# Reading a minibinder interface on a DsrE family protein

The surface this binder covers is a patch of loop and helix on a DsrE family protein from Ferroplasma sp. A tyrosine, a proline and a leucine offer nonpolar surface there, with charged and polar side chains around them. The 72-residue minibinder meets the patch mainly with its first and third helices.

Target: MGSEDYLITLISGNDSTRVDEATIVATGLAEKMGATSVTLLFIGSSIETLNKYDPRSLIISTKIEELKKAKIKIMACPVAMEYYHITESDLLYYDCDKIPGGKVIADANKAGHTILTF

Starting binder: SRSRVKRILKAALARLRDLQKSGNVVNEEVEEAIKEIEEILEQDADSDDDDEEEYLLNFLRDLFRRIRRRAA

Folding the sequences together gives this model.
């Protein structure tokens, strides 16, 4: 059985239950289903849920230790950050990878990763 | 969702205190908000209260916007 790599994309930040659901799926894939890698990519307005000055980010902040324990990678799209006027110092994860979302998705597709969208 | 409100309140306290330490925050308003949240948590607010969550998030949104503007 080959390794399984997942890219979970979050697009809209308007519904905090989507962030909850995405983190539950990510954690389940990493800890219970044996995924080799799980990445959460924030694009579009979902980038606002990573902004420490936006209370919508409080949902993911309750999950941070769980995500770190599961070794889930978090990526923030710098194009989305610019559009929503979010600086690197505004991010909950200052040291997360900041790669344009289109490139992350294209690379995952080329690598044969399973891509899920929330 | 009952435990979700309590999780949000605790996360809000942690966030507000971190923002104070970063030096980006006006102290009096943030300290009053922290005290109000602590009082809510002390009252054992395990009520089934979706309206309380929406009120809290709106209150925090206004507060965080003011904090961000002063930090800029």
């Amino acid at each position: 059985m080959g390794s399984e790599d997942y890219l979970i994309t979050l697009i809209s930040g308007n519904d905090s239950t989507r962030v909850d659901e995405a983190t539950i799926v990510a954690t389940g894939l990493a800890e219970k289903m044996g995924a080799t890698s799980v990445t959460l990519l924030f694009i579009g307005s979902s980038i606002e849920t990573l902004n420490k000055y936006d209370p919508r980010s409080l949902i993911i902040s309750t999950k941070i230790e769980e995500l770190k324990k599961a070794k889930i990678k978090i990526m923030a799209c710098p194009v989305a950050m610019e559009y929503y006027h979010i600086t690197e110092s505004d991010l909950l994860y200052y040291d997360c990878d900041k790669i344009p979302g289109g490139k992350v998705i294209a690379d995952a597709n080329k690598a044969g990763h399973t891509i899920l969208t929330f | 969702s009952r435990s979700r409100v309590k999780r949000i309140l605790k996360a809000a306290l942690a966030r507000l205190r971190d923002l104070q330490k970063s030096g980006n925050v006006v102290n009096e308003e943030v300290e009053e908000a922290i005290k109000e949240i602590e009082e809510i948590l002390e009252q054992d607010a395990d009520s089934d209260d979706d309206d309380e969550e929406e009120y809290l998030l709106n209150f925090l949104r206004d507060l965080f916007r003011r904090i961000r503007r002063r930090a800029a």

Every structure and outcome here is a computer prediction, and none is a laboratory measurement. Changes are always to the binder, and each variant is built on and compared with the current lead, which at first is the starting design.

## 1. R68F

R68, on the binder's third helix, lies against the target's Y53 and forms a salt bridge with its D90. Is R68F a predicted gain, a loss or neutral for binding?

A large loss. The model can no longer place the binder with confidence. Phenylalanine could plausibly still meet Y53, but it cannot pair with D90, so the missing charge is a likely cause. R68 stays.

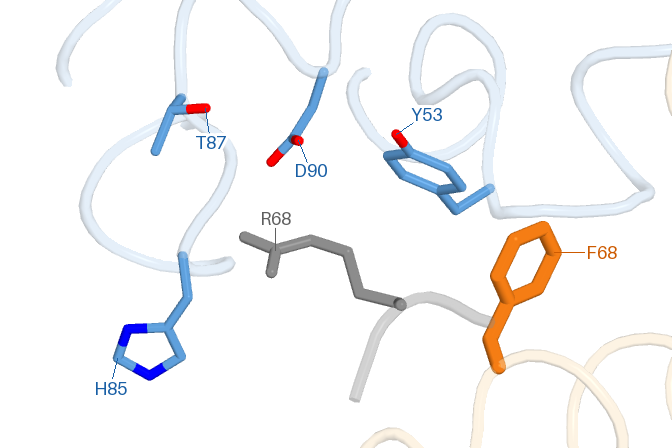
R68F near the target's Y53, H85, T87 and D90, with the old side chain in gray, the new one in orange and target residues in blue. These views use one predicted model apiece and draw its polar contacts as dashes; the description keeps to bonds found in a majority of the models.

## 2. R4D and F64L

On the first helix, R4 hydrogen-bonds to the target's S16 and pairs with its D20. On the third, F64 rests across the target's Y53, D54 and P55. Do R4D and F64L help or hurt in the prediction?

They hurt badly, leaving no reliable docking, and both are dropped. Aspartate puts a negative charge near D20, while leucine gives up a broad aromatic face. Either could be responsible.

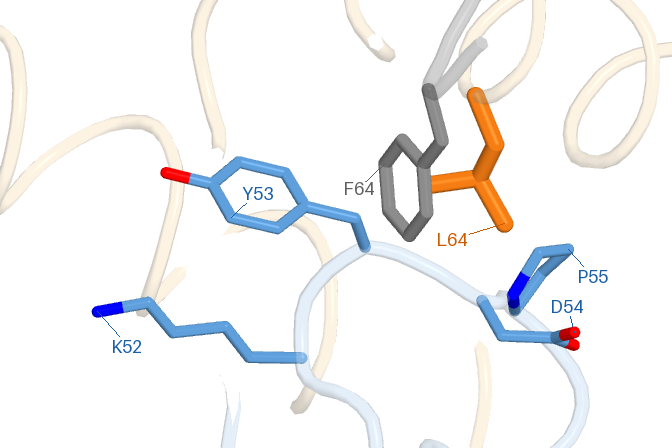
F64L, laid onto the earlier design's pose, with the target's K52, Y53, D54 and P55.

## 3. R15M and F64T

R15, on the first helix, hydrogen-bonds to the target's K52 backbone, S57 and S61, and leans on K52 and L58. F64 covers the target's Y53 to P55. Is predicted binding tighter or looser after R15M and F64T?

Much looser, with no trustworthy complex. Methionine keeps a long nonpolar chain but cannot donate arginine's hydrogen bonds, and threonine is far smaller than phenylalanine. The blame cannot be divided, and neither change is kept.

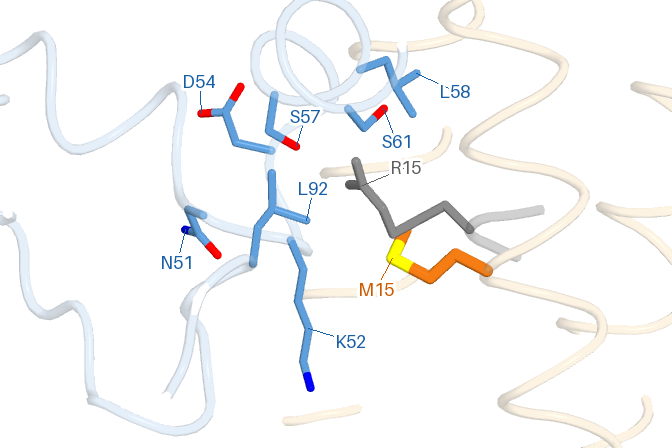
R15M, laid onto the earlier design's pose, among target residues including K52, S57, L58 and S61.

## 4. R4Y and F64T

R4Y replaces the partner of the target's S16 and D20, and F64T replaces the ring over its Y53, D54 and P55. Would this variant be expected to lose grip?

Yes, its predicted grip loosens sharply, and its placement becomes uncertain. Tyrosine can hydrogen-bond but cannot form a salt bridge. Losing F64 is the common thread in three paired losses, which makes it a suspect without isolating it. The lead stands.

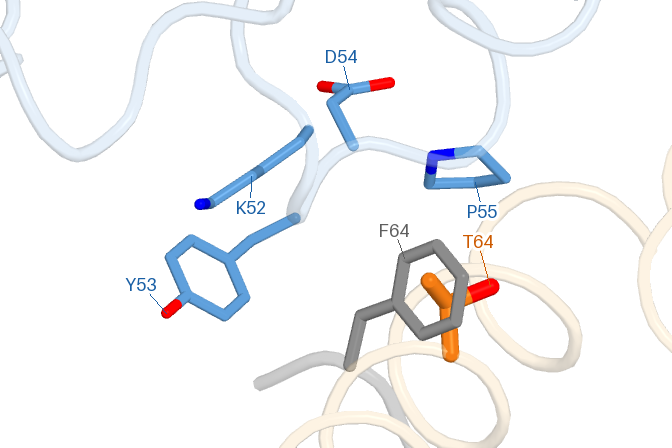
F64T beside the target's K52, Y53, D54 and P55.

## 5. A12L

A12, on the first helix, only grazes the target's L58. Does A12L make the modelled binder stickier?

No, far less sticky, and no clear binding arrangement emerges. A nearby leucine might seem to invite more nonpolar contact, but this spot probably lacks room for a bigger side chain. Alanine stays.

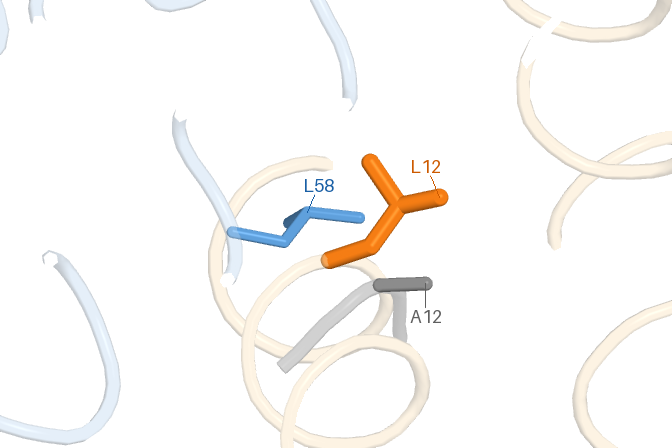
A12L, laid onto the earlier design's pose, next to the target's L58.

## 6. A11K and A71D

A11, on the first helix, sits against the target's L58. A71, in the binder's tail, brushes the target's Y53. Does the variant with A11K and A71D show enhanced predicted affinity over the current lead?

No, it is greatly diminished, and the model cannot settle on a complex. Both changes put a charge beside largely nonpolar side chains, which may cost hydration without providing a partner. Their effects cannot be separated, and both are discarded.

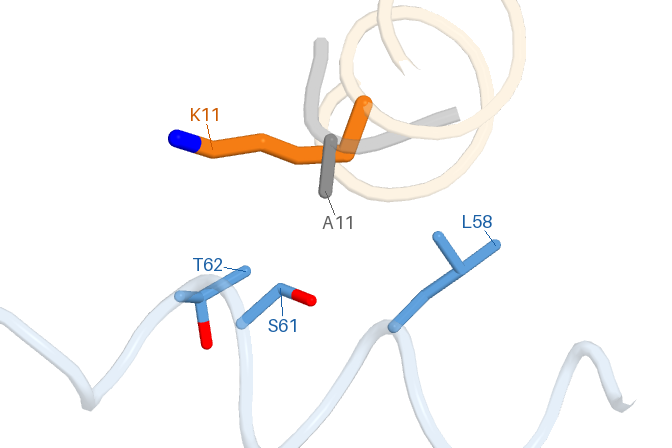
A11K with the target's L58, S61 and T62.

## 7. A11L

This time A11, the small neighbor of the target's L58, changes alone. Does A11L count as a gain, a loss or neutral for predicted binding?

A gain. L11 keeps the contact with L58 and also reaches the target's T62. Elsewhere, the binder's R15 adds a hydrogen bond to the backbone of target S57, while the binder's I8 loses contact with target I59. Leucine probably fills space that alanine left empty, without bringing in a charge. This variant becomes the current lead.

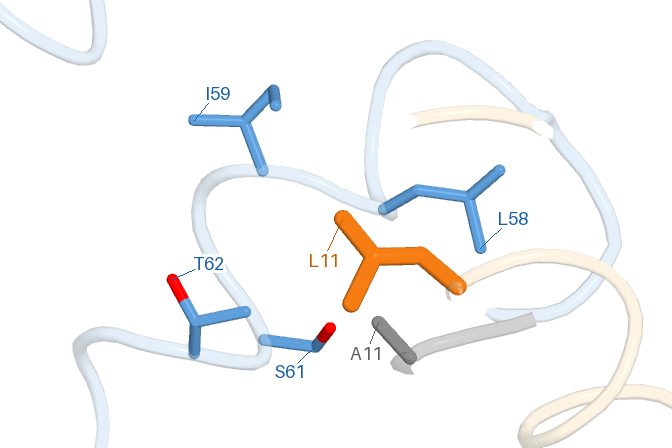
A11L with the target's L58, I59, S61 and T62.

## 8. A71L

A71, in the tail, makes only glancing contact with the target's Y53. Is A71L predicted to help or hurt?

Neither. L71 does settle against Y53, but a contact so near the end of the chain may be too mobile to add much. The change is not carried forward.

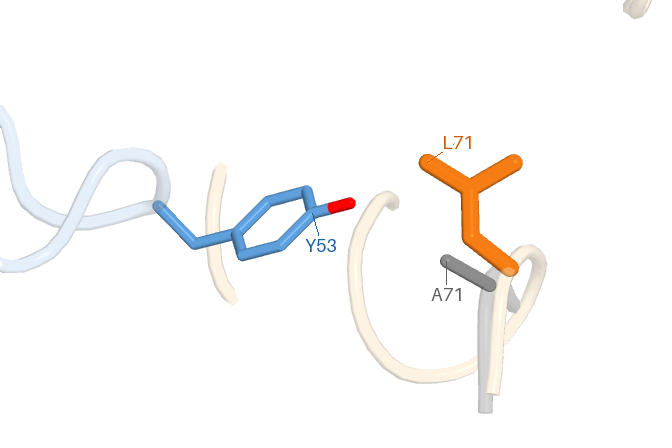
A71L beside the target's Y53.

## 9. F64L

F64 spans the target's Y53, D54 and P55, and here it is the only residue changed. Is modelled binding tighter or looser after F64L?

Far looser, with no dependable docking. Being hydrophobic is evidently not enough here: a flat ring probably covers the tyrosine and proline in a way that neither leucine nor threonine can. This could account for the earlier losses involving F64, so they say little about R4 or R15. F64 stays.

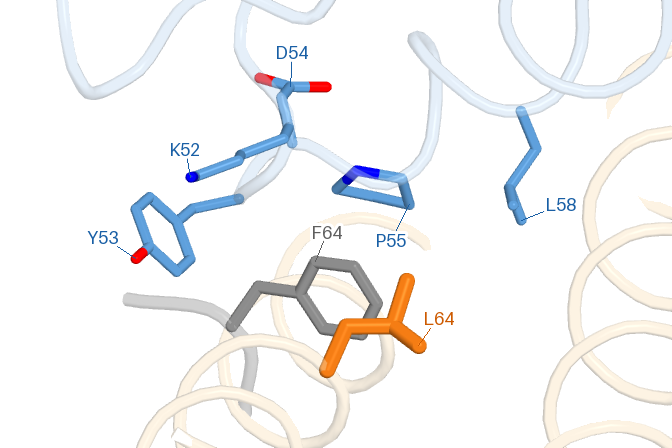
F64L with the target's K52, Y53, D54, P55 and L58.

## 10. N24D

N24, in the loop after the binder's first helix, lightly touches the target's K52 and Y53. Would the N24D variant be expected to lose grip?

No, its predicted grip tightens. D24 forms a salt bridge with K52, although the binder's I67 loses its contact with Y53. Aspartate is nearly the same shape as asparagine, so the benefit likely comes from placing a negative charge beside the lysine. N24D joins A11L in the current lead.

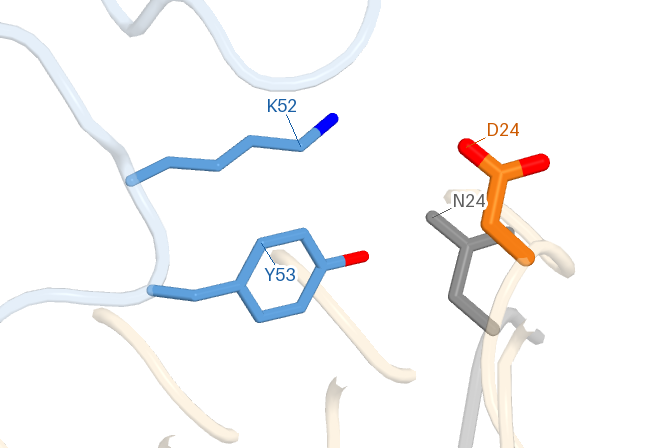
N24D with the target's K52 and Y53.

## 11. E29D and L57M

E29, on the binder's second helix, has no consistent contact with the target. L57, on the third, just reaches the target's P55. Do E29D and L57M make the binder stickier in the model?

Yes, stickier. M57 lies against both P55 and R56 of the target, while D29 stays out of contact. Methionine's longer, flexible chain is the more obvious explanation, but neither change is tested alone. Both enter the current lead.

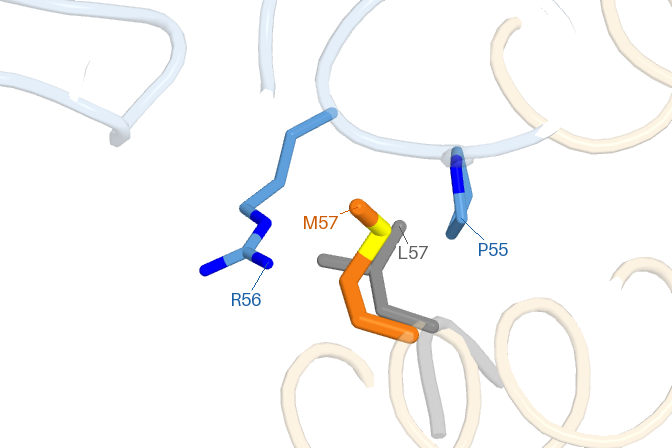
L57M with the target's P55 and R56.

## 12. A12L

A12 still skims the target's L58, now in a lead carrying four changes. Does A12L give enhanced predicted affinity over this lead?

No, it is sharply diminished, and the binder's position is again unresolved. Improvements elsewhere do not rescue it, which fits a local shortage of space. A12 is retained.

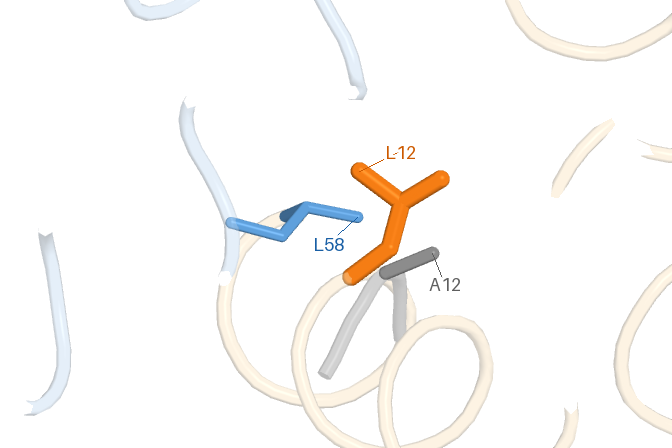
A12L, laid onto the earlier design's pose, beside the target's L58.

## 13. I40K and A71L

I40, on the second helix, makes no lasting target contact, and A71 sits at the fringe of the target's Y53. Are I40K and A71L together a predicted gain, a loss or neutral?

Neutral. K40 does not engage the target, and L71 once more rests on Y53 with no apparent benefit. An added contact need not mean a better design. Neither change is adopted.

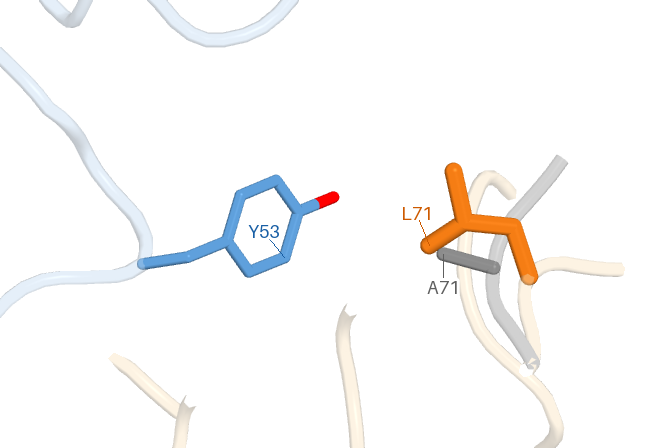
A71L next to the target's Y53.

## 14. R7L

R7, on the first helix, has only faint contact with the target's I59 and T62. Does R7L help or hurt the computed binding?

Neither. L7 has no steady partner on the target, which suggests that this peripheral position contributes little. The lead keeps R7.

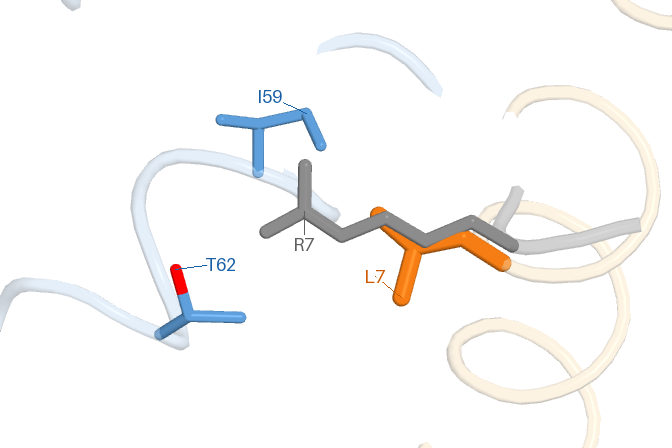
R7L near the target's I59 and T62.

## 15. A12Y and A71M

A12 is at the edge of the target's L58, and A71 at the edge of its Y53. Should we expect tighter or looser binding after A12Y and A71M?

Much looser, in a prediction that yields no convincing complex. Crowding at position 12 is the likelier cause, since leucine is also poorly tolerated there but accepted at 71. This pair does not prove it, and both changes are set aside.

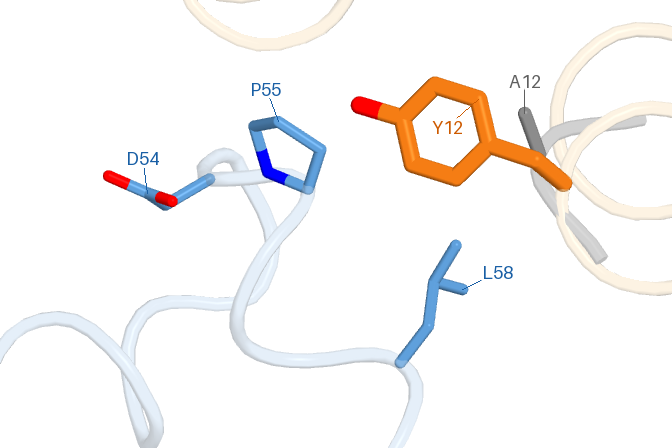
A12Y, with the target's D54, P55 and L58.

## 16. L19F

L19, on the first helix, nestles against the target's K52 and Y53. Would the L19F variant lose grip in the model?

No, its predicted grip stays about the same. F19 touches the same residues, and the binder's F64 regains a contact with target D54 that has lapsed in the lead. Either hydrophobic side chain seems able to cover this spot, and L19 remains.

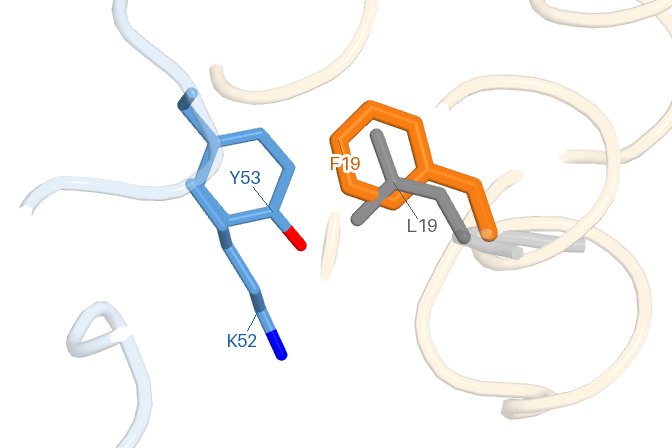
L19F with the target's K52 and Y53.

## 17. R7M and R68Y

R7 lies at the margin of the target's I59 and T62, while R68 contacts its Y53 and pairs with its D90. Do R7M and R68Y make the binder stickier in the prediction?

No, much less sticky, and the docking becomes unreliable. R68Y is the likelier cause, though it is not isolated: position 7 tolerates leucine, and tyrosine, like phenylalanine, lacks the charge to pair with D90. Neither change is kept.

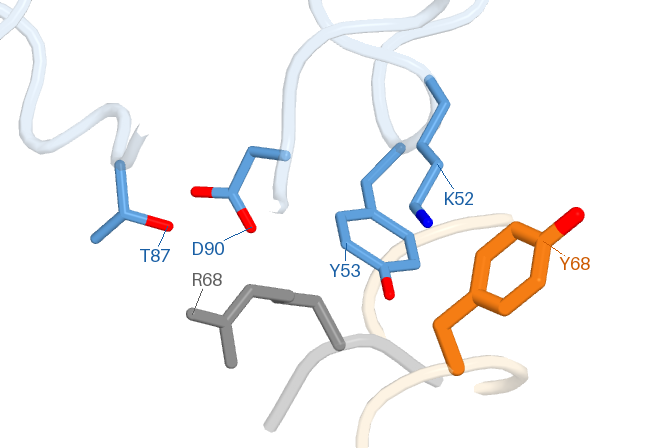
R68Y with the target's K52, Y53, T87 and D90.

## What this target wants from a binder

The best design is the lead from variant 11, carrying A11L, N24D, E29D and L57M. It is predicted to bind far better than the starting design, and its interface is modelled with confidence.

Final binder: SRSRVKRILKLALARLRDLQKSGDVVNEDVEEAIKEIEEILEQDADSDDDDEEEYLMNFLRDLFRRIRRRAA

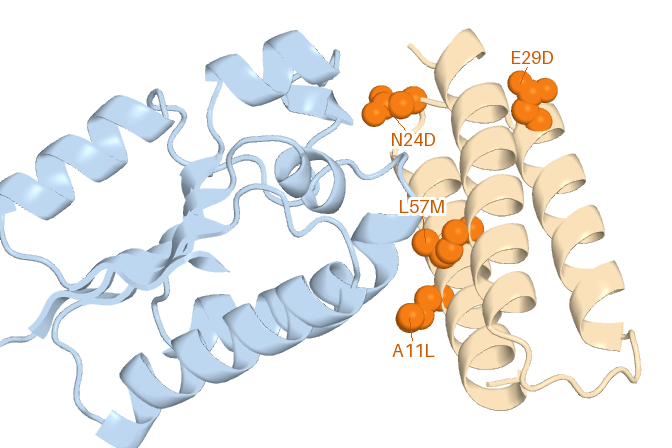
The whole final complex, with the target in pale blue, the binder in pale orange and side chains that differ from the start as orange spheres.

The predictions favor nonpolar cover over the target's Y53 and P55. Binder position 64 prefers phenylalanine, and position 19 accepts leucine or phenylalanine. The binder's V25 adds contact with Y53, and its L60 and R61 with P55. Methionine at 57 extends the cover to target R56, though its benefit is seen only alongside E29D. On the first helix, leucine at 11 suits the target's L58 and T62, while position 12 does best as alanine.

Around that core, the predictions favor matched charges: arginine at binder position 68 for target D90, and aspartate at 24 for target K52. The binder's R15 keeps its hydrogen bonds to the target's K52 backbone, S57 and S61, and its R4 keeps one to S16. Both are reasonable to preserve, although neither is changed alone.

The predictions argue against bulk at 12, a smaller side chain at 64 and an uncharged ring at 68. Charges at 11 and 71 fare poorly when introduced together, and leucine at 7 or 71 brings no predicted gain.